# Replacements in an antibody Fv against an Acinetobacter ASCH domain-containing protein

The target, an ASCH domain-containing protein from Acinetobacter: MNIVLSIKPQFTNLILDGSKTIEMRTKIGKNFINGATIIIYSSTPIKAIVATAKINQIQILKKNEITEEHLKKICISEQYFNDYMQEKENCYLIEIKHVKKLDTPLYLKDLRKLGFTAPQSFCYAKECVQNLIDRQL

The starting Fv, numbered sequentially along each of its heavy and light chains: VH: EVQLVESGGGLVQPGGSLRLSCAASGYTFSDYTMNWVRQAPGKGLEWMGWISSDGDDTIYADSVKGRFTFSLDTSKSTAYLQMNSLRAEDTAVYYCARLDDGDYLEYWGQGTLVTVSS VL: DIQMTQSPSSLSASVGDRVTITCKASQNIGLGLAWYQQKPGKAPKALIYSGYYLHSGVPYRFSGSGSGTDFTLTISSLQPEDFATYYCQQYFFRRKTFGQGTKVEIK

This is the structural model for those sequences.
Amino acid sequence: MNIVLSIKPQFTNLILDGSKTIEMRTKIGKNFINGATIIIYSSTPIKAIVATAKINQIQILKKNEITEEHLKKICISEQYFNDYMQEKENCYLIEIKHVKKLDTPLYLKDLRKLGFTAPQSFCYAKECVQNLIDRQL
Amino acid sequence: EVQLVESGGGLVQPGGSLRLSCAASGYTFSDYTMNWVRQAPGKGLEWMGWISSDGDDTIYADSVKGRFTFSLDTSKSTAYLQMNSLRAEDTAVYYCARLDDGDYLEYWGQGTLVTVSS
Amino acid sequence: DIQMTQSPSSLSASVGDRVTITCKASQNIGLGLAWYQQKPGKAPKALIYSGYYLHSGVPYRFSGSGSGTDFTLTISSLQPEDFATYYCQQYFFRRKTFGQGTKVEIK
């Protein structure tokens, strides 16, 4: 049930340094539940799994309920927020905790040998990917 | 090998409709979004929008919003662009394009020409 | 929406010349910028992503630099196959934006 999230490198860096504590999405899956493990895939140009974290909680909020304090924790500008939301009325605020950086990133070129494809947004981790991560933790 | 092949272009009158197809191969179609880009003769590239791999999420550029609709047929690994209420300024070569890991447009089709003229 | 402004709109150059094309974003886009090359009658081809990374198979004479709002594509020694139109494109936002293009012509 581990969730692989694709996140742009600048935002993964903010997660790793503790500045970003909320990941915002307009769509999630049914297995996005409190305590679920998130596998953080840092997208182009990094193209690697770089960390894990846990979901602390998920809030469902309307667009007009998002405050500047939310945006600070998500680490996005108001313009980025408006662009991301487009015409969507609701969003999911995924609060994360227990961020653990991998000692060695798992690069996409090696992950592809196990049948992994980098998700556009998210996917659920296959057993072989879970085993590689478990060996590091 | 990733391949994208557009089809369905042609001559159409103003106010008319046309459906373009983008047949995809060489990758798992359901894993990637599909982008549409057009280029009027002698002009630059214009991004028109994208559709998520499950069809649930779409973004349309303002120039086409309300007139154009993206859709998918995953069983045929094909994306569709339905164009309605066509105008002369919609005359262009239409491309489908796929992102790499979701970031930039790495794979492009060859394009299909749509001419909107009386 | 974010605007991407390329300079110059066109230029004439000789084989062997150093060519510089700039792209300015109306807002900070970090490194979320790609460069494309397009020859007449062909689809665009990716040259550079994330501001300065060369796409696979792109000759070393191409380079990118910049971040934030100001980006540059450089061709260190222009070759006959480099006469084309070049586009920058931001992909930091979900709504993508191309620059208007720069046509590089012989002489």

All structures and effects on binding described here are computed estimates, untested by experiment.

## Heavy D57->P/light G32->D

When heavy D57->P/light G32->D is introduced into the starting design, predicted binding improves. Light G32 in CDR-L1 has no steady partner, whereas aspartate forms a salt bridge with target K8. In CDR-H2, proline trades a salt bridge to target K88 for packing, and heavy D54 and D56 lose their bridges to target K27. The new charge pair plausibly outweighs these losses, though neither replacement is tested alone. Both enter the running best.

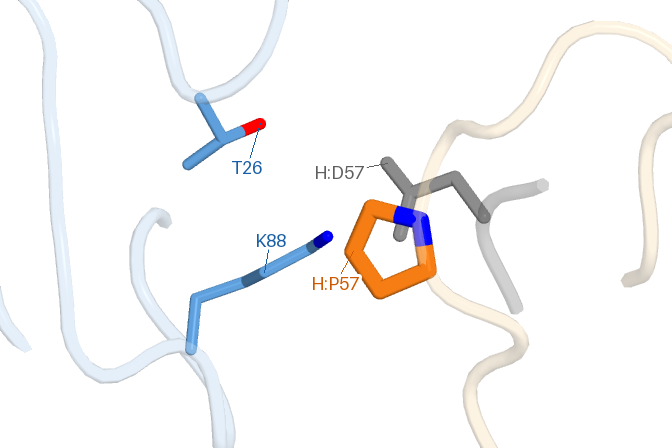
Heavy D57->P beside target T26 and K88, with the old side chain gray, the new one orange and target residues blue. Each close-up shows one of several predicted models, with close polar atoms joined by dashes; a bond that most other predictions lack is treated as absent in the text.

## Heavy D101->I/heavy D103->G

If heavy D101->I/heavy D103->G is tested, it is expected to come out far behind the running best. These CDR-H3 aspartates only graze the target, heavy D101 at target T44 and L108, and heavy D103 at target K8. Such faint contacts do not explain the large drop, and the variant cannot be placed reliably.

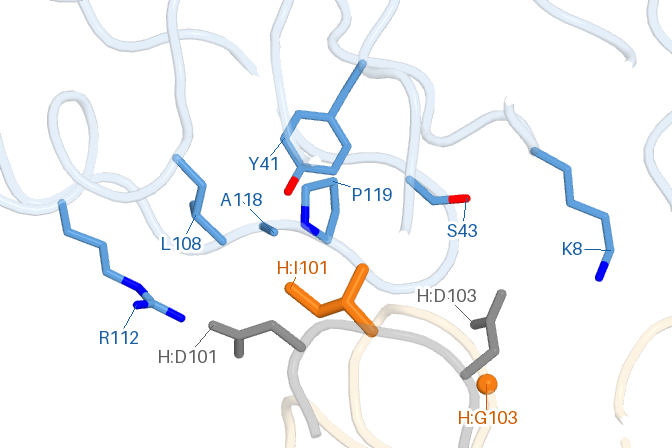
Heavy D101->I/heavy D103->G, overlaid on the earlier pose near target K8, Y41, S43 and L108.

## Light D32->H/light Y49->Q

Next to the running best, the light D32->H/light Y49->Q variant is predicted to bind far worse. Histidine removes the charge that pairs with target K8, and glutamine removes a framework ring lying against target T44 and P45. Either loss could matter, but no dependable model of the complex emerges.

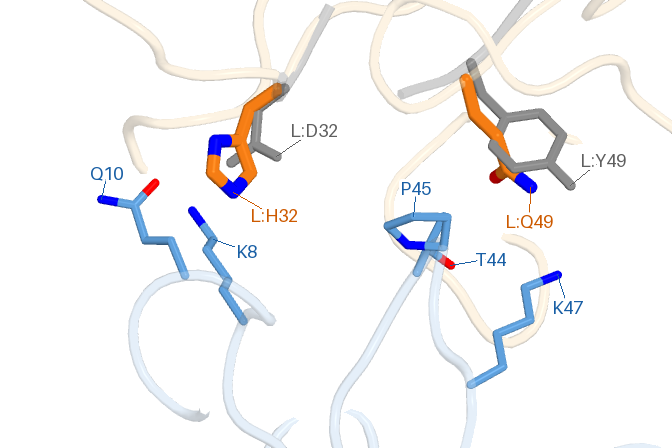
Light D32->H/light Y49->Q with target K8, Q10, T44 and P45.

## Light D32->L/light S50->Y

In terms of predicted binding, light D32->L/light S50->Y is a large step backward. The Fv sits differently: leucine meets target I76 and S77 where aspartate had paired with target K8. Light S50 in CDR-L2 rests on target P45, whereas tyrosine lies against target L14 and hydrogen-bonds to the target C75 backbone. Lost charge or added bulk may disfavor the earlier arrangement.

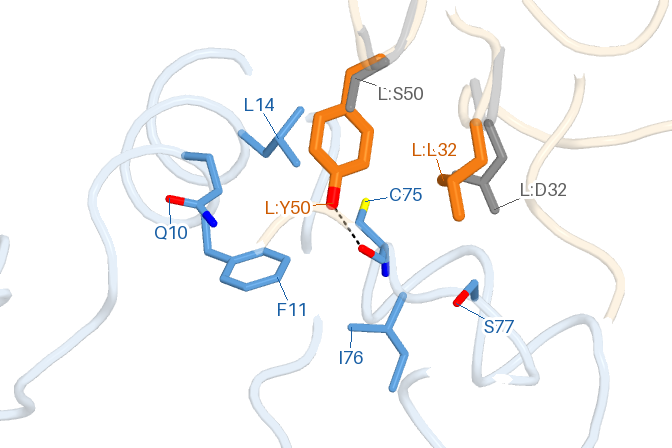
Light D32->L/light S50->Y near target L14, C75, I76 and S77, with the old binder overlaid on the new pose.

## Light Y53->V/light R94->H

With light Y53->V/light R94->H, the modeled hold on the target is essentially unchanged. Valine in CDR-L2 gives up most of the contact with target P45. Histidine in CDR-L3 keeps the backbone hydrogen bond to target D83 and the packing against target Y84, but loses the bond to that tyrosine's backbone. Renewed contacts from heavy D54 and D56 to target K27 may compensate. Neither replacement is kept.

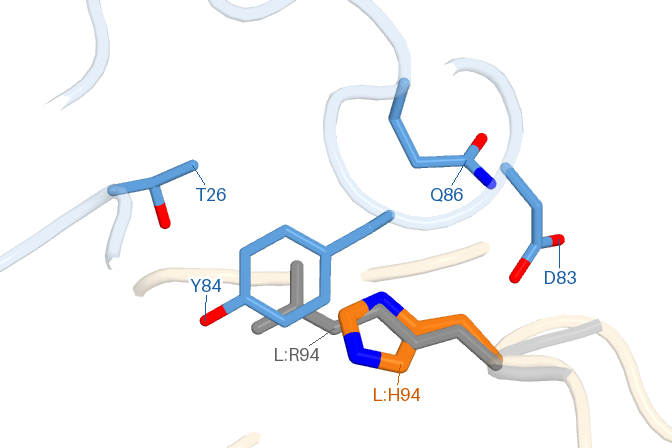
Light R94->H with target D83, Y84 and Q86.

## Heavy D56->K/light Y91->K

When heavy D56->K/light Y91->K is introduced into the running best, predicted binding is greatly weakened. Heavy D56 brushes target T26 and K27, while light Y91 in CDR-L3 hydrogen-bonds through its backbone to target K8. Each replacement would bring positive charge near a target lysine, so repulsion is plausible, although the variant's placement is uncertain.

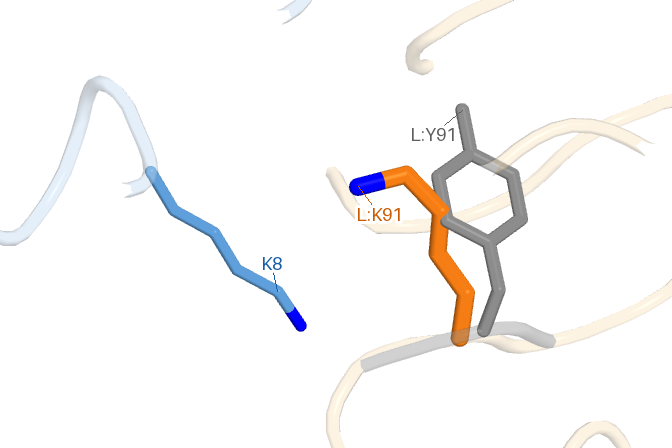
Light Y91->K beside target K8.

## Light S50->L/light F92->L

If light S50->L/light F92->L is tested, it is expected to fall far behind the running best. One leucine may crowd target P45, where serine fits. The other replaces a CDR-L3 ring that meets target Y80, at a position whose backbone bonds to target K8. Without a trustworthy pose, the new contacts remain unknown.

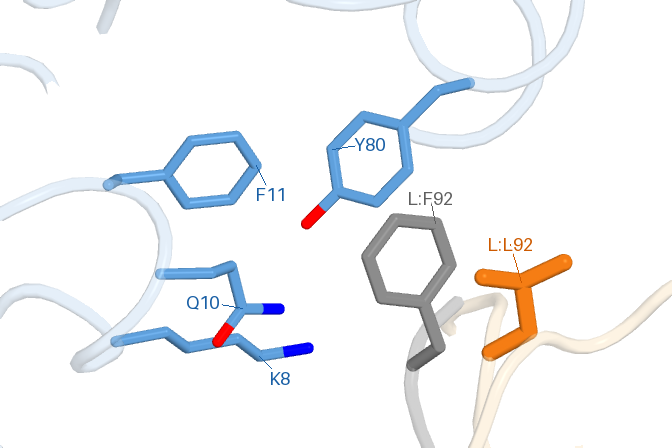
Light F92->L with target K8, Q10, F11 and Y80.

## Heavy P57->D/light F93->Y

Next to the running best, the heavy P57->D/light F93->Y variant is predicted to bind better. Tyrosine preserves the CDR-L3 packing against target Y80 and D83 and extends it to target Q79, a polar neighbor that may suit its hydroxyl. The restored heavy D57 only skims target K88, but heavy D54 regains its bridge to target K27, and light Q27 hydrogen-bonds to target Q79. Either replacement could contribute, and both are carried forward.

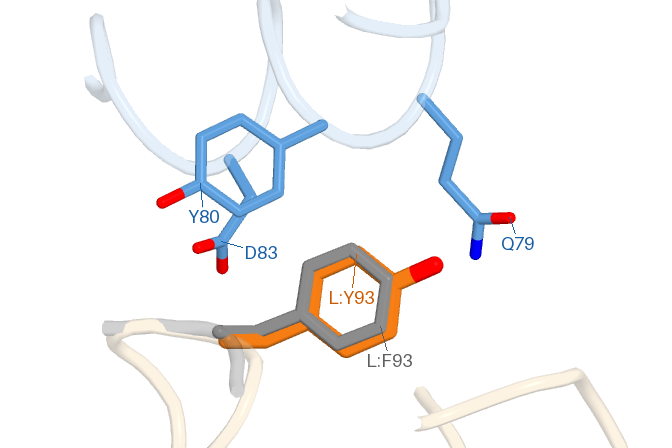
Light F93->Y with target Q79, Y80 and D83.

## Heavy L99->M/light G30->Y

In terms of predicted binding, heavy L99->M/light G30->Y is an improvement over the running best. Tyrosine gives CDR-L1 a broad surface against target Q10, where glycine makes no lasting contact. Methionine in CDR-H3, like leucine, scarcely reaches target Q120, yet nearby heavy D101 gains packing against target S43 and a hydrogen bond to the target T44 backbone. The benefit may come from added surface, a loop adjustment or both. The pair is kept.

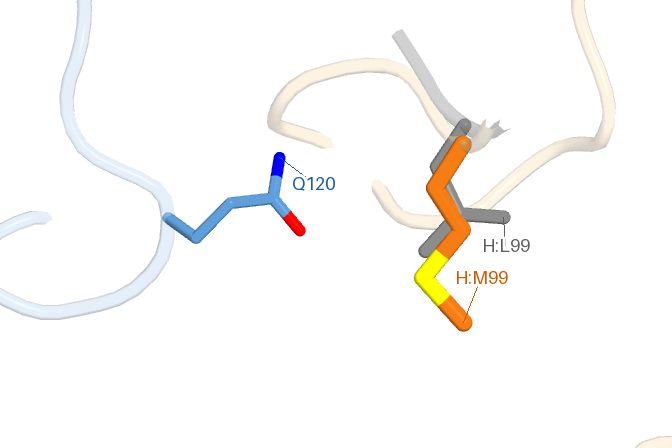
Heavy L99->M beside target Q120.

## Light Y30->I/light F92->I

With light Y30->I/light F92->I, the modeled hold on the target loosens sharply. Light I30 still meets target Q10. Light F92, however, nestles among target Q10, F11 and Y80, whereas isoleucine merely grazes target K8 and Y80. This suggests that a branched side chain cannot fill the ring's place, though the trial does not isolate it.

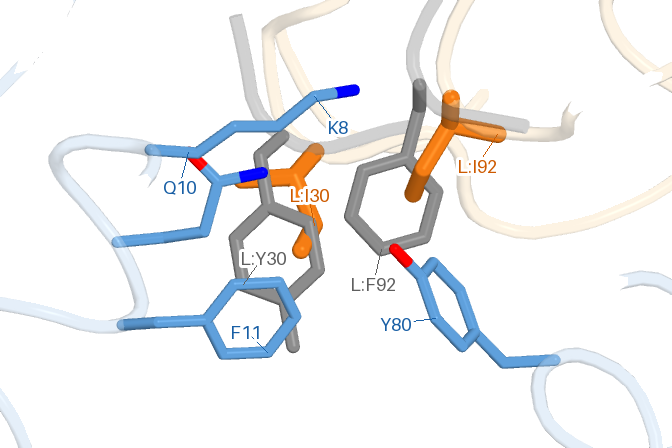
Light Y30->I/light F92->I with target K8, Q10, F11 and Y80.

## Heavy D101->N/light D32->N

When heavy D101->N/light D32->N is introduced, predicted binding is greatly weakened. In the running best, heavy D101 hydrogen-bonds to target Y41 and T44, while light D32 pairs with target K8 and hydrogen-bonds to target Q10. Both asparagines make only glancing contacts. Because asparagine is close to aspartate in size, the result points to charge and hydrogen-bond acceptance at one or both sites.

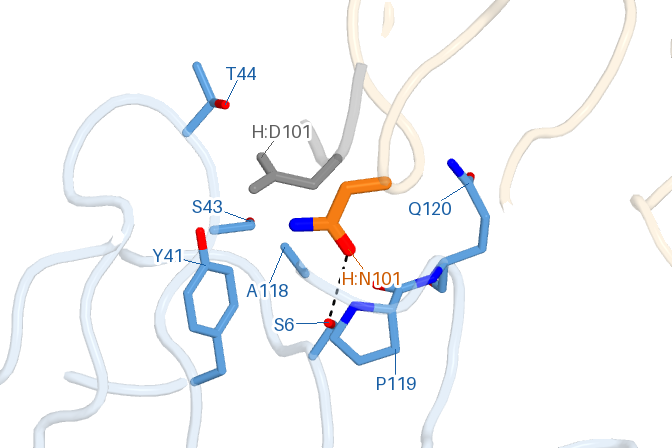
Heavy D101->N with target Y41, S43, T44 and Q120.

## Heavy T33->L/light Y30->G

If heavy T33->L/light Y30->G is tested, it is expected to come out behind the running best. Heavy T33 in CDR-H1 hydrogen-bonds to target Q120; leucine, lacking a hydroxyl, only rests against it. Glycine gives up the packing against target Q10. Heavy D100 and D101 also lose contacts, so the cost may be spread over several loops.

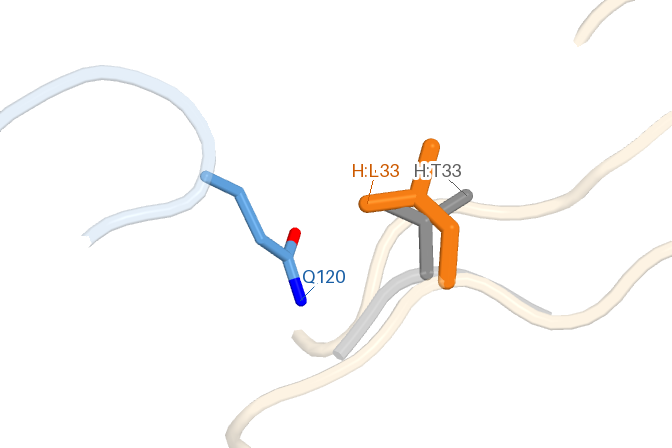
Heavy T33->L beside target Q120.

## Heavy D101->G/light Y30->N

Next to the running best, the heavy D101->G/light Y30->N variant is predicted to bind far worse. Light N30 maintains contact with target Q10, but glycine forfeits the hydrogen bonds to target Y41 and T44 and hardly reaches target S43. Heavy D100 also loses its bonds to target T44 and Q120. Disruption of this polar CDR-H3 network is a likely contributor.

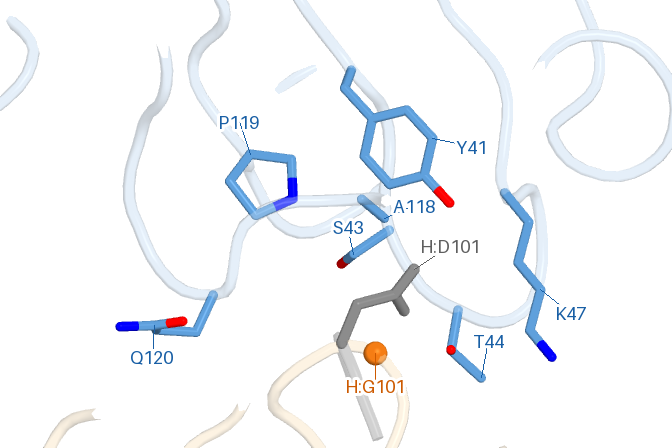
Heavy D101->G with target Y41, S43, T44 and A118.

## Heavy G102->H/light F92->W

In terms of predicted binding, heavy G102->H/light F92->W is a step backward. Histidine adds a hydrogen bond to the target Q120 backbone in place of glycine's faint contacts, and tryptophan keeps phenylalanine's partners while adding target K8. However, heavy D100 loses its bond to target Q120, and heavy D101 its packing against target Y41 and A118. The added bulk may displace more useful interactions.

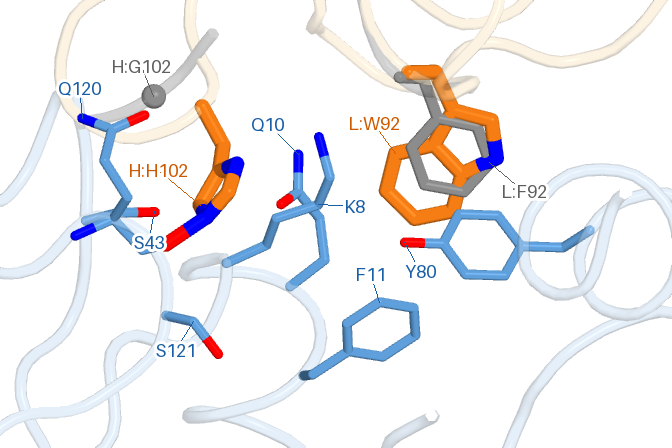
Heavy G102->H/light F92->W with target K8, F11, Y80 and Q120.

## Heavy T33->E/light Y93->I

With heavy T33->E/light Y93->I, the modeled hold on the target loosens. Glutamate touches target Q120 without reproducing threonine's hydrogen bond, perhaps because it is too long. Isoleucine retains target D83 but loses target Q79 and Y80, which the tyrosine ring spans. Either loss could account for the decline.

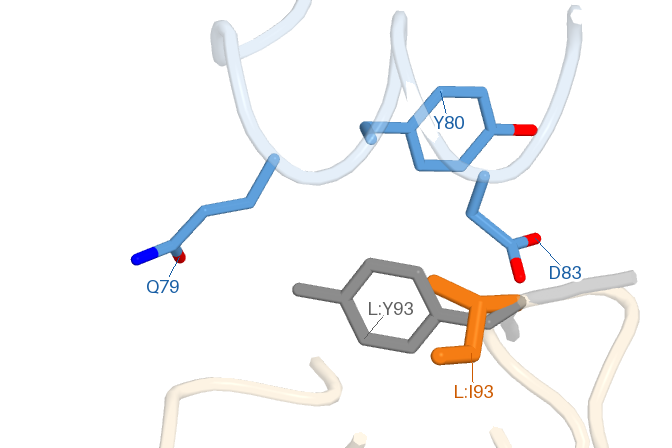
Light Y93->I with target Q79, Y80 and D83.

## Heavy L99->M/light G30->Y/light G32->D/light F93->Y

The overall best design carries these four replacements, with heavy D57 restored. It is predicted to bind far better than the starting Fv, and its interface is modeled with confidence.

Its sequence is: VH: EVQLVESGGGLVQPGGSLRLSCAASGYTFSDYTMNWVRQAPGKGLEWMGWISSDGDDTIYADSVKGRFTFSLDTSKSTAYLQMNSLRAEDTAVYYCARMDDGDYLEYWGQGTLVTVSS VL: DIQMTQSPSSLSASVGDRVTITCKASQNIYLDLAWYQQKPGKAPKALIYSGYYLHSGVPYRFSGSGSGTDFTLTISSLQPEDFATYYCQQYFYRRKTFGQGTKVEIK

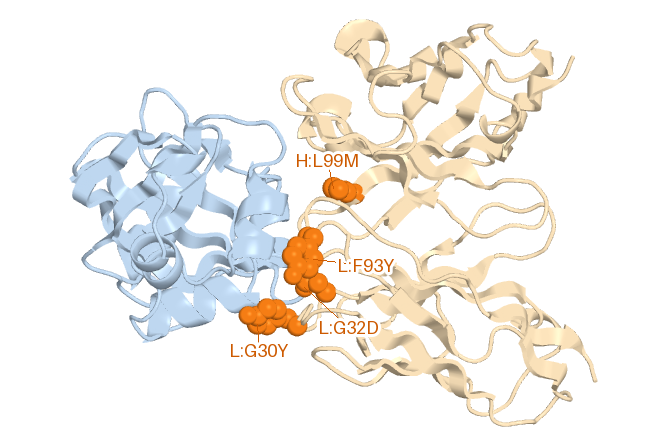
The whole final complex, with the target pale blue, the binder pale orange and side chains that differ from the start as orange spheres.

Because replacements come in pairs, preferences at single positions are inferences. The predictions favor carboxylates at light D32 and heavy D103, facing target K8, and at heavy D101, bonding to target Y41 and T44. Heavy D54, D56 and D57 add salt bridges to target K27 and K88.

They also favor aromatic rings along the target's helices: light Y30 against target Q10, light F92 among target Q10, F11 and Y80, and light Y93 across target Q79, Y80 and D83. Small residues appear to suit heavy T33, which hydrogen-bonds to target Q120, as well as heavy G102 and light S50. The changes to avoid are neutralizing the central aspartates, placing lysines near target lysines, exchanging the CDR-L3 rings for branched aliphatic side chains, and enlarging those small residues.